The target is a killer toxin Kp4 domain-containing protein from Blastomyces.

Target sequence: MKITTILSTAALALLSTSTSTTALGTNCRGKDECNTTGCQLSELEATIARMPTYKKFKPGQEIACCTPGTPNGNGNGNGNGRGRLCAYTQHTNSEIPVLQLRHYVRGLYRHGCRRCGSFAFDGRDVFNGELTVDYRG

Starting binder sequence: LLEAVREAEKKGDLEEAERVKKTLLPIVDYFNAKGDVPHEVVMTVIRATLILNDYIRKERKRRGQ

Here is the predicted structure of the unmutated complex.
């Protein structure tokens, strides 16, 4: 078989692992309120992209939040506690530099998430470490 | 790629380490934008970049720069 056939098989296997049913892989789950904000994952991605490349964030530290308040619309966003989306890490004891976080948040977007979700650091199980984006009220 | 990182560390060549890091960082950005690069490939380049950054920072501190 030609090299092209081998590459096709490898690509299919990669797709399978990205949607694997390991215990809790990368997912787009979150609180129901995720859909009620004006915030999107892409806003958090942009914020993280502007951060210093080698800055590190501690486990559970809020890396970036978007606030749906007055500026994100025609002034009727009512940022009065309708919540925000925040990114933070879970199930890890390590500080994570921004260079890695950019890849993780892009991975959430590629997975199909537009607001909330969890990206497994190892591509398999969020309980081995994850970047979490979820609603914070 | 990790072989190039190890060689720069072995030689103690701070200038080579800086050159390699400057080459790798745009590659990470390109892979993230492209979206069809396997996760482990992107992570390998990220890890190499971070290793070099740590080496450069430590070596500059040791030299008093």
């Amino acid at each position: 078989m030609k090299i092209t056939t081998i590459l096709s098989t490898a690509a299919l296997a990669l797709l399978s692992t990205s949607t694997s049913t390991t215990a809790l892989g990368t997912n787009c789950r979150g609180k129901d309120e995720c859909n009620t904000t004006g915030c999107q994952l892409s806003e958090l991605e942009a914020t993280i992209a502007r951060m210093p490349t080698y800055k590190k964030f501690k486990p559970g530290q809020e890396i970036a939040c978007c606030t749906p308040g007055t500026p994100n619309g025609n002034g009727n966003g009512n940022g009065n506690g309708r919540g925000r989306l925040c990114a933070y890490t879970q199930h890890t004891n390590s500080e994570i530099p921004v260079l890695q976080l950019r890849h993780y948040v892009r991975g959430l977007y590629r997975h199909g998430c537009r607001r909330c979700g969890s990206f497994a650091f190892d591509g398999r199980d969020v309980f081995n470490g994850e970047l979490t984006v979820d609603y914070r009220g | 790629l990790l072989e190039a990182v190890r060689e720069a560390e072995k030689k103690g060549d701070l200038e080579e380490a800086e050159r390699v890091k400057k080459t790798l960082l745009p590659i990470v950005d390109y892979f993230n934008a492209k979206g069809d690069v396997p996760h482990e490939v992107v992570m390998t380049v990220i890890r190499a970049t971070l290793i070099l950054n740590d080496y450069i920072r430590k070596e500059r501190k040791r030299r008093g720069q």

Every structure and every effect on binding described here is computed, not measured.

## Variant 1

We begin with E15D, A33Y and N53D in the binder, and the variant scores level with the starting design, our baseline. Position 15, in helix 2, stays clear of the target, while position 33 only grazes target R106 and R110, even as tyrosine. In helix 3, D53 rests against target Y54 as the asparagine does. We keep none of these mutations.

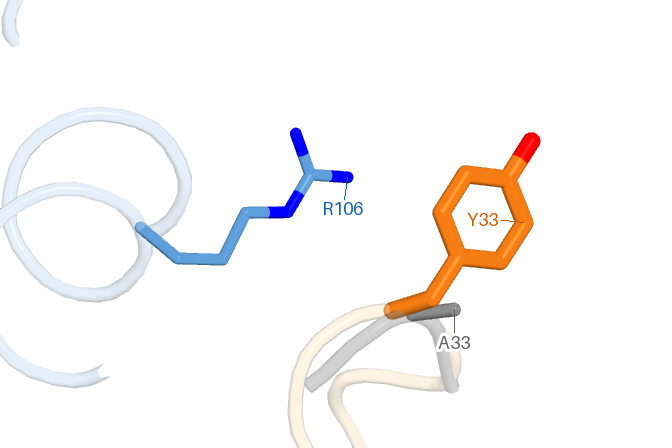
A33Y near target R106, with the old side chain in gray, the new one in orange and target residues in blue. Each close-up shows one of several predicted models, with close polar atoms joined by dashes; the text counts only contacts that most of the models share.

## Variant 2

Next comes K34T, whose predicted effect is neutral. Lysine and threonine alike only brush target R110 from this spot in helix 2. Removing a positive charge near an arginine makes no evident difference here, so the baseline stands.

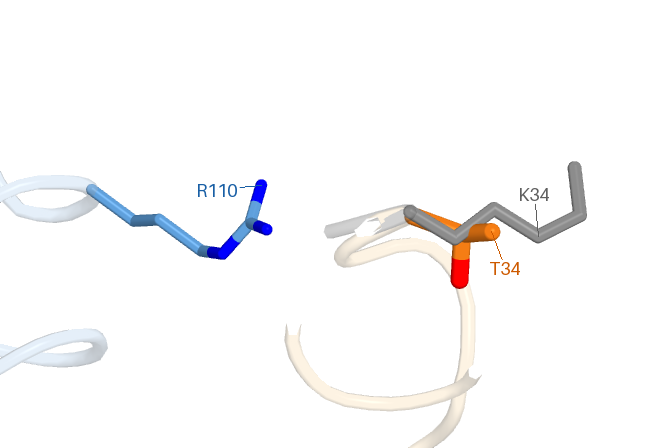
K34T beside target R110.

## Variant 3

With V42T and L50M, both in helix 3, the variant ties with the baseline. Threonine is about the size of valine and leans on target H103 in the same way. M50 retains the leucine's contacts with target Y54 and P97 but gives up L99 and Q100. Meanwhile, binder K21 reaches target Y54 and binder D54 forms a salt bridge with target K56. The gains may offset the losses, and we move on without these mutations.

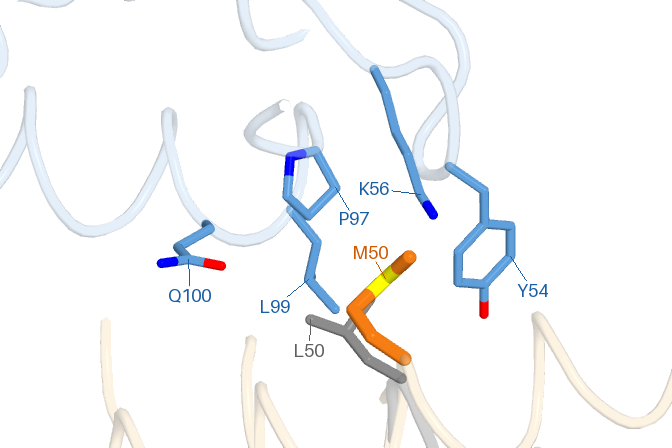
L50M among target Y54, K56, P97, L99 and Q100.

## Variant 4

L50F, on its own, scores far below the baseline and is dropped. The leucine nestles among target Y54, P97, L99 and Q100, whereas the phenylalanine variant has no reliable placement on the target. Since flexible methionine is tolerated, the likely problem is fitting a broad, rigid ring into this space.

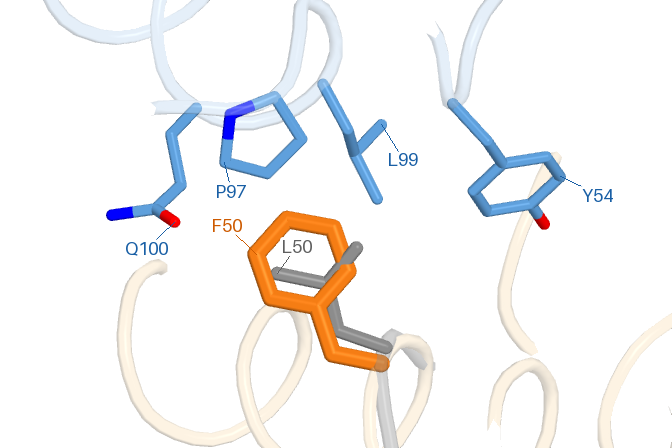
L50F overlaid on the baseline complex, with target Y54, P97, L99 and Q100.

## Variant 5

For T49V, the predicted effect is negligible. Exchanging a hydroxyl for a methyl in helix 3 preserves the contact with target L99 and adds one with Y54, both suitable partners for a nonpolar side chain. Binder L1 also meets target A10, and binder A8 and E16 meet target I3. These extra contacts bring no clear benefit, and the baseline is unchanged.

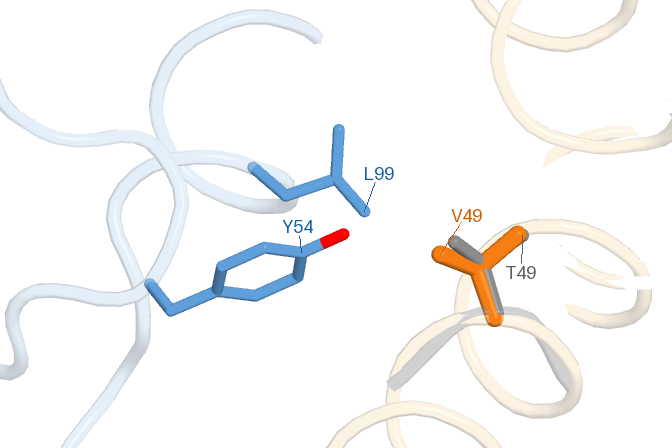
T49V next to target Y54 and L99.

## Variant 6

Now we combine N32I, A33Y and V42T, and the variant scores above the baseline. N32 hydrogen-bonds to target H103. Isoleucine gives up that bond but lies against R102, H103 and R106, keeping a backbone hydrogen bond to R110. Y33 now rests on target R106 and bonds to it through the backbone. T42 stays against target H103, while binder L25 leaves target L99.

Arginine has a long hydrocarbon stem, so covering this patch with larger, hydrophobic side chains plausibly helps. Only N32I is being tried for the first time, but it is not tested alone, so the credit belongs to the set. All three mutations enter the baseline.

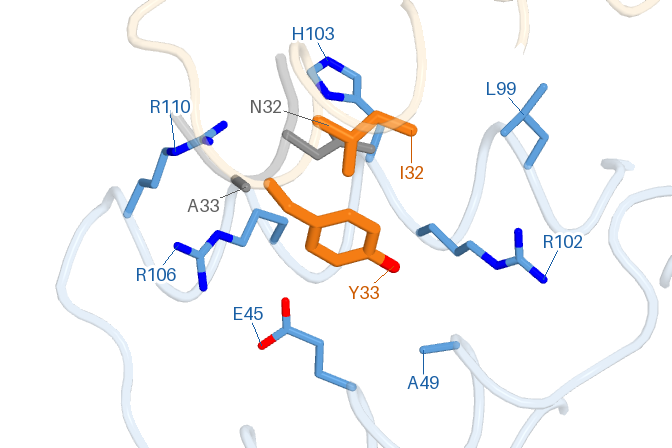
N32I and A33Y with target E45, A49, L99, R102, H103, R106 and R110.

## Variant 7

The predicted effect of I32Y with N53F is strongly negative. The baseline has I32 against target R102, H103 and R106, and N53 against target Y54, but this variant yields no trustworthy complex. Either new ring might crowd its site, and we cannot tell which. Both are discarded.

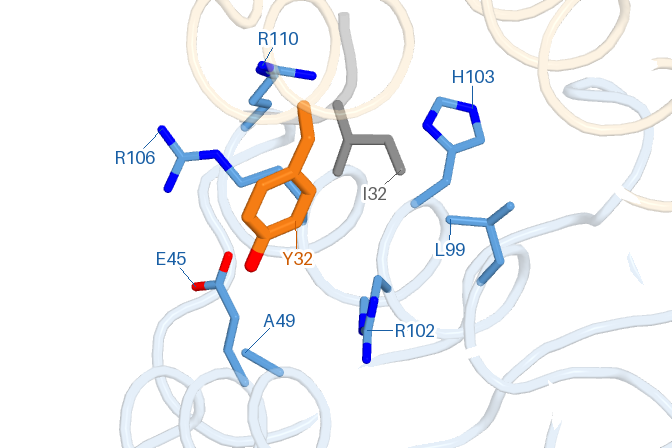
I32Y overlaid on the baseline complex, with target R102, H103, R106 and nearby residues.

## Variant 8

T49V and N53D return as a pair, and their predicted effect is positive. V49 again adds target Y54 to its contact with L99, and D53 remains against Y54. The binder settles a little differently, bringing its L1 to target I6 and its K11 close to the like charge of target K2.

Better nonpolar coverage around Y54 may contribute. Yet both mutations appear in earlier neutral variants, so the benefit seems to depend on the combination or the updated background. We carry both forward.

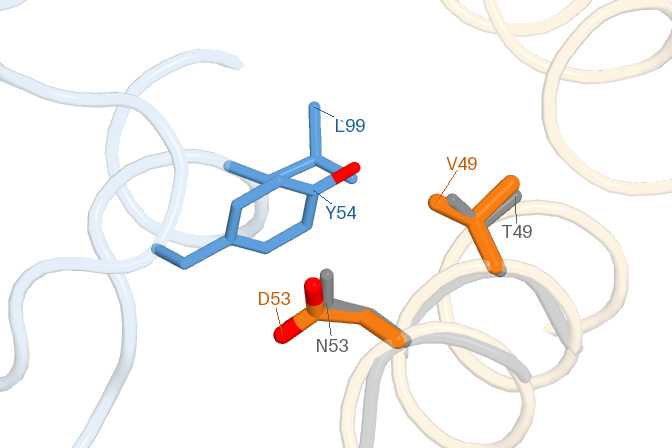
T49V and N53D beside target Y54 and L99.

## Variant 9

R19I and L25W, both in helix 2, put the variant far below the baseline. R19 lies against target I3, which the shorter isoleucine does not reach. Tryptophan replaces a glancing contact with target Y54 by fuller ones with T53 and L99. However, binder D53 loses target Y54, binder L1 loses target I6, and the K11 charge clash disappears. The large ring may disturb its neighbors, or the arginine may be missed. Neither mutation stays.

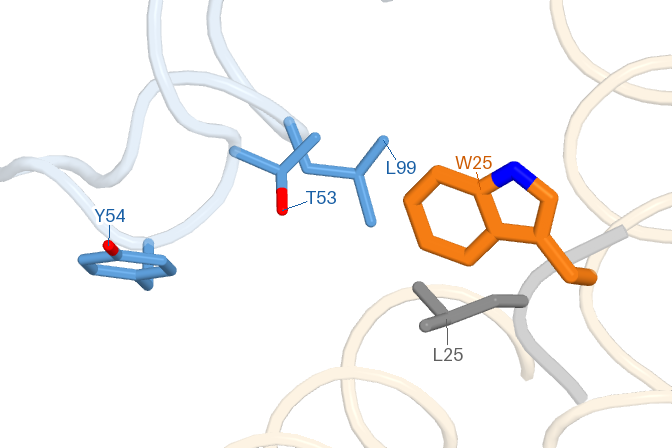
L25W with target T53, Y54 and L99.

## Variant 10

Here we try G35D and M43H, and the variant scores below the baseline. In the loop, D35 turns a faint contact into salt bridges with target R106 and R110. In helix 3, M43 lies across target Q100, H103 and Y104; histidine hydrogen-bonds to Q100 and Y104 but loses H103. The binder shifts, its Y33 gives up the backbone bond to target R106, and its L1 and K11 leave their partners.

The new polar contacts may not repay the loss of methionine's nonpolar fit, though replacing a loop glycine could also carry a cost. We keep the baseline.

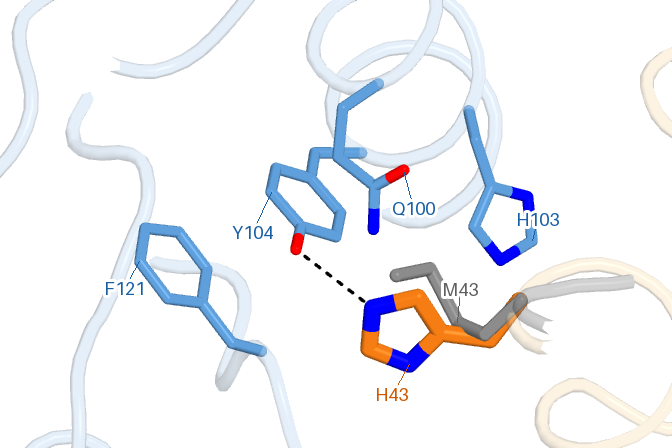
M43H among target Q100, H103, Y104 and F121.

## Variant 11

V28A with P38N scores about the same as the baseline. Alanine is too short to keep the valine's contact with target L99, but binder L25 moves in, perhaps compensating. Loop position 38 merely skims the target, at T17 before and T19 after. Binder L1 and K11 again leave their partners. The pair is not retained.

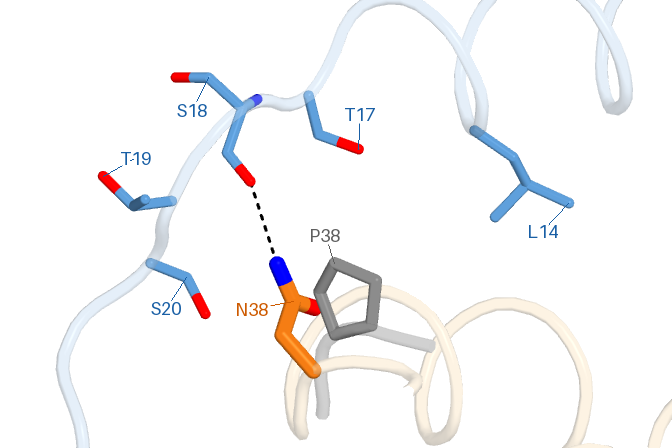
P38N near target L14, T17, S18, T19 and S20.

## Variant 12

For F31P, T42S and I46Y together, the predicted effect is sharply negative, and no dependable binding arrangement emerges. In the baseline, F31 is marginal to the interface, T42 touches target H103, and I46 sits among target L99, Q100 and H103. Proline could disrupt helix 2, serine offers less surface, and tyrosine could overfill the central site. We cannot separate these causes, and all three are dropped.

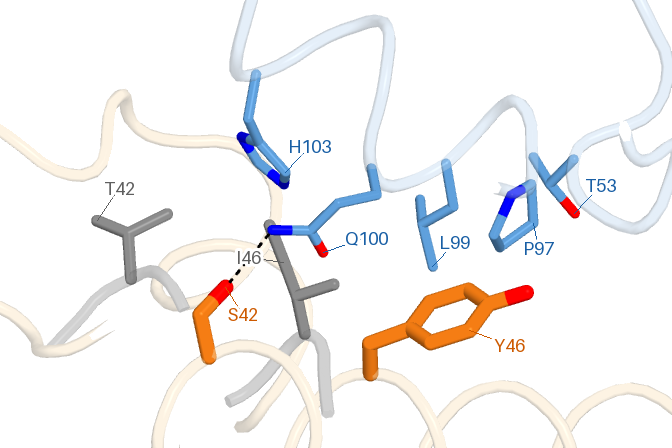
I46Y and T42S with target T53, P97, L99, Q100 and H103.

## Variant 13

I32L and Y33A bring the variant in below the baseline. Leucine keeps target H103 but loses R102 and R106, and alanine loses both the tyrosine's contact and its backbone bond with R106. The backbone bonds to target R110 survive, and binder L25 regains target L99. This supports the idea that covering the arginines matters, without telling us which position matters more. I32 and Y33 stay.

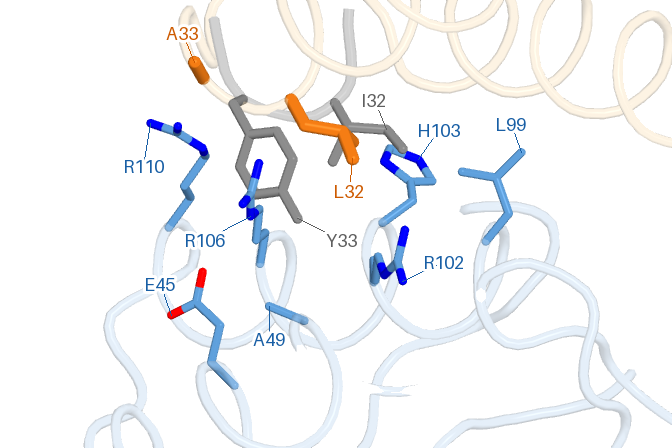
I32L and Y33A with target R102, H103, R106, R110 and nearby residues.

## Variant 14

The predicted effect of P38A and E40D is essentially nil. P38 and E40 have only slight contact with target T17 and D122, respectively, and the shorter replacements lose even that. The binder shifts and its K11 moves away from target K2. These contacts appear dispensable, and the baseline carries on.

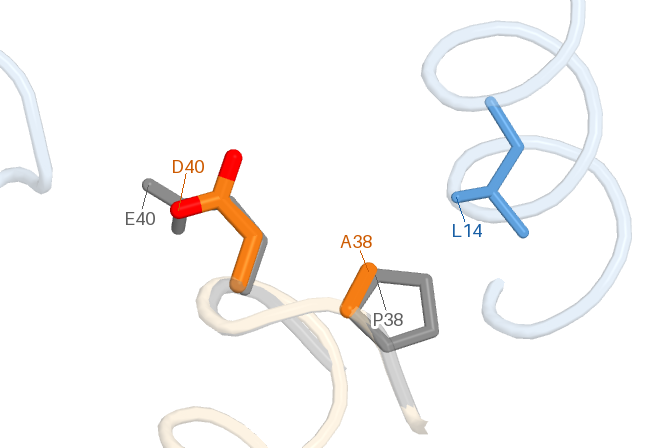
P38A and E40D, shown with target L14.

## Variant 15

With Y33E and T42H, the variant scores far below the baseline and cannot be placed with confidence. Glutamate might seem a natural partner for target R106, but it removes the ring that rests there. Histidine adds bulk against target H103, where the smaller valine and threonine both fit. Either could be responsible, and we keep neither.

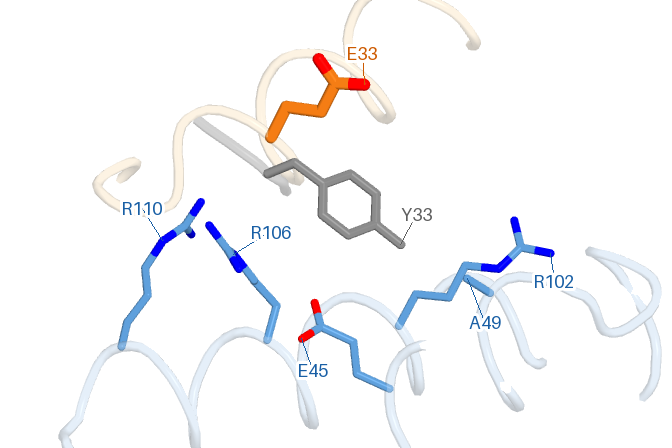
Y33E overlaid on the baseline complex, with target E45, A49, R102, R106 and R110.

## Variant 16

F31K plus M43S has a large negative predicted effect, again leaving the complex uncertain. Serine is too small to span target Q100, H103 and Y104 as methionine does. Lysine puts a positive charge where F31 skims target L14 and R110. Both variants that replace M43 fare poorly, although each has a second mutation. The baseline remains.

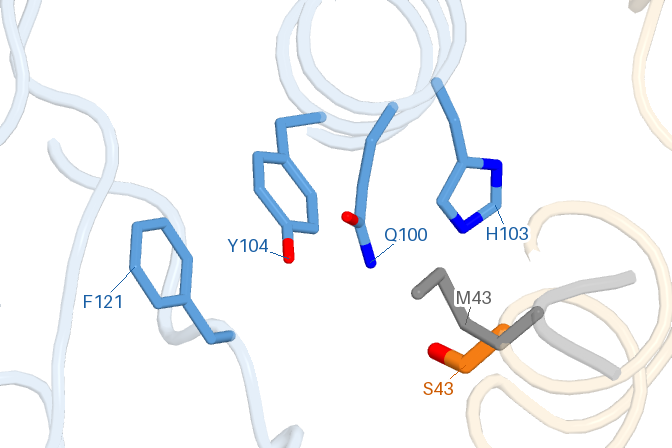
M43S with target Q100, H103, Y104 and F121.

## Variant 17

We revisit K34T, and this time it scores above the baseline. Position 34 still only grazes target R110. Elsewhere, the clash between binder K11 and target K2 disappears, as do binder V28's contact with target L99 and binder Y33's backbone bond to target R110.

Less repulsion near the arginines is conceivable, but this mutation is neutral in the starting design, and the contacts do not really explain the gain. K34T joins the baseline.

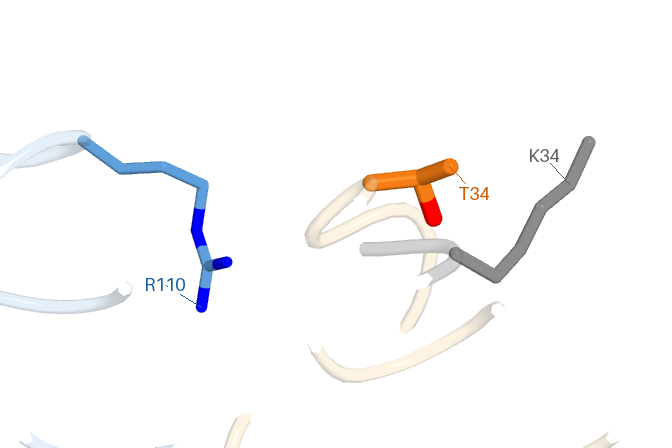
K34T beside target R110.

## Variant 18

A4T and E40K leave the variant on a par with the baseline. Position 4, in helix 1, is off the interface with either residue. K40 loses the glutamate's slight contact with target D122 and forms no salt bridge, despite the complementary charge. We leave both out.

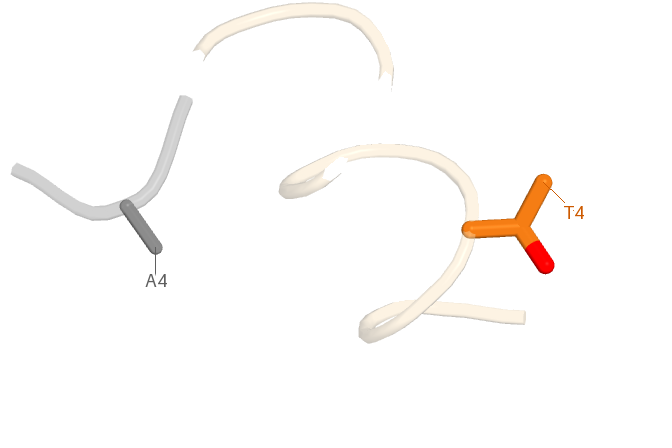
A4T, with no target residue close enough to draw.

## Variant 19

For E40Q and T44G, both in helix 3, the predicted effect is positive. Glutamine removes a negative charge near target D122 and hydrogen-bonds to that residue's backbone. Position 44 goes from no lasting contact to a light touch on target L14. Binder E16 also meets target I3, and binder V28 returns to target L99.

Lysine at 40 also removes the negative charge, without evident benefit, so the hydrogen bond or the room left by glycine is the likelier explanation. Both mutations are kept.

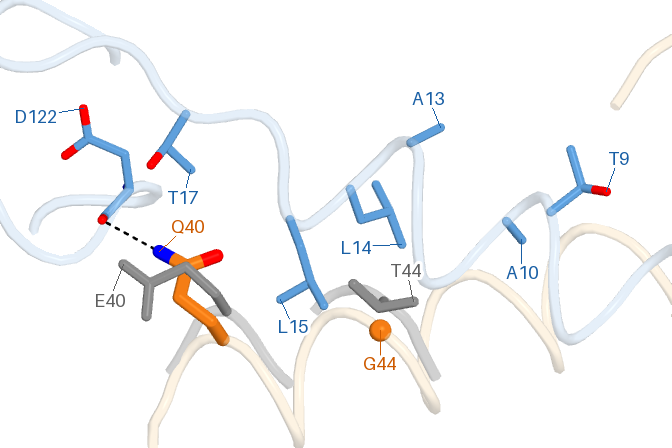
E40Q and T44G with target T9, A10, A13, L14, L15, T17 and D122.

## The final design

Variant 19 is the best overall. It carries N32I, A33Y, K34T, E40Q, V42T, T44G, T49V and N53D, and it scores far above the starting design, with a confidently predicted interface.

Final binder sequence: LLEAVREAEKKGDLEEAERVKKTLLPIVDYFIYTGDVPHQVTMGVIRAVLILDDYIRKERKRRGQ

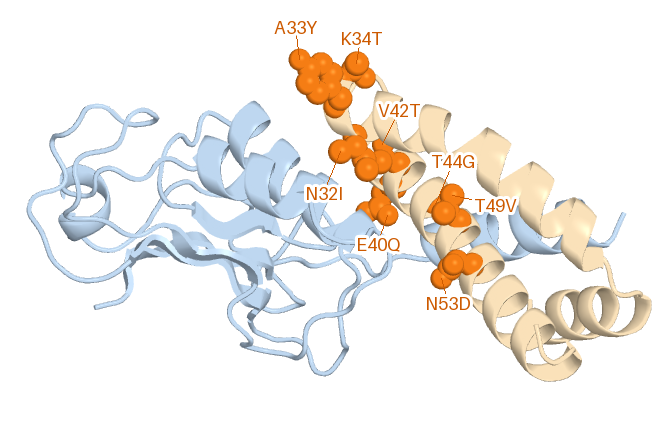
The final complex, with the target in pale blue, the binder in pale orange and side chains that differ from the start as orange spheres.

So what does this target want? The predictions favor close, mostly nonpolar coverage of the target helix running from L99 to R110. Binder M43 and I46 form the center, against target L99, Q100, H103 and Y104, with a compact threonine or valine at 42. At one end, the favored pair is binder I32 and Y33, covering target R102 and R106, with an uncharged threonine at 34. At the other, binder V49, L50 and D53 surround target Y54, and position 50 needs an aliphatic or flexible side chain.

Around this core, binder H39, which is never varied, hydrogen-bonds to target H103 and the backbone of F121. Binder Q40, favored together with G44, bonds to the backbone of target D122. Binder E16, A17, V20 and I51 add contacts with target I3, I6 and L7.

The predictions argue most directly against phenylalanine at binder position 50. From combined mutations, they also caution against rings at 25, 32, 42, 46 and 53, polar replacements for M43, and giving up F31 or Y33. Extra salt bridges and hydrogen bonds do not guarantee better predicted binding here, especially when they come at the expense of the nonpolar fit.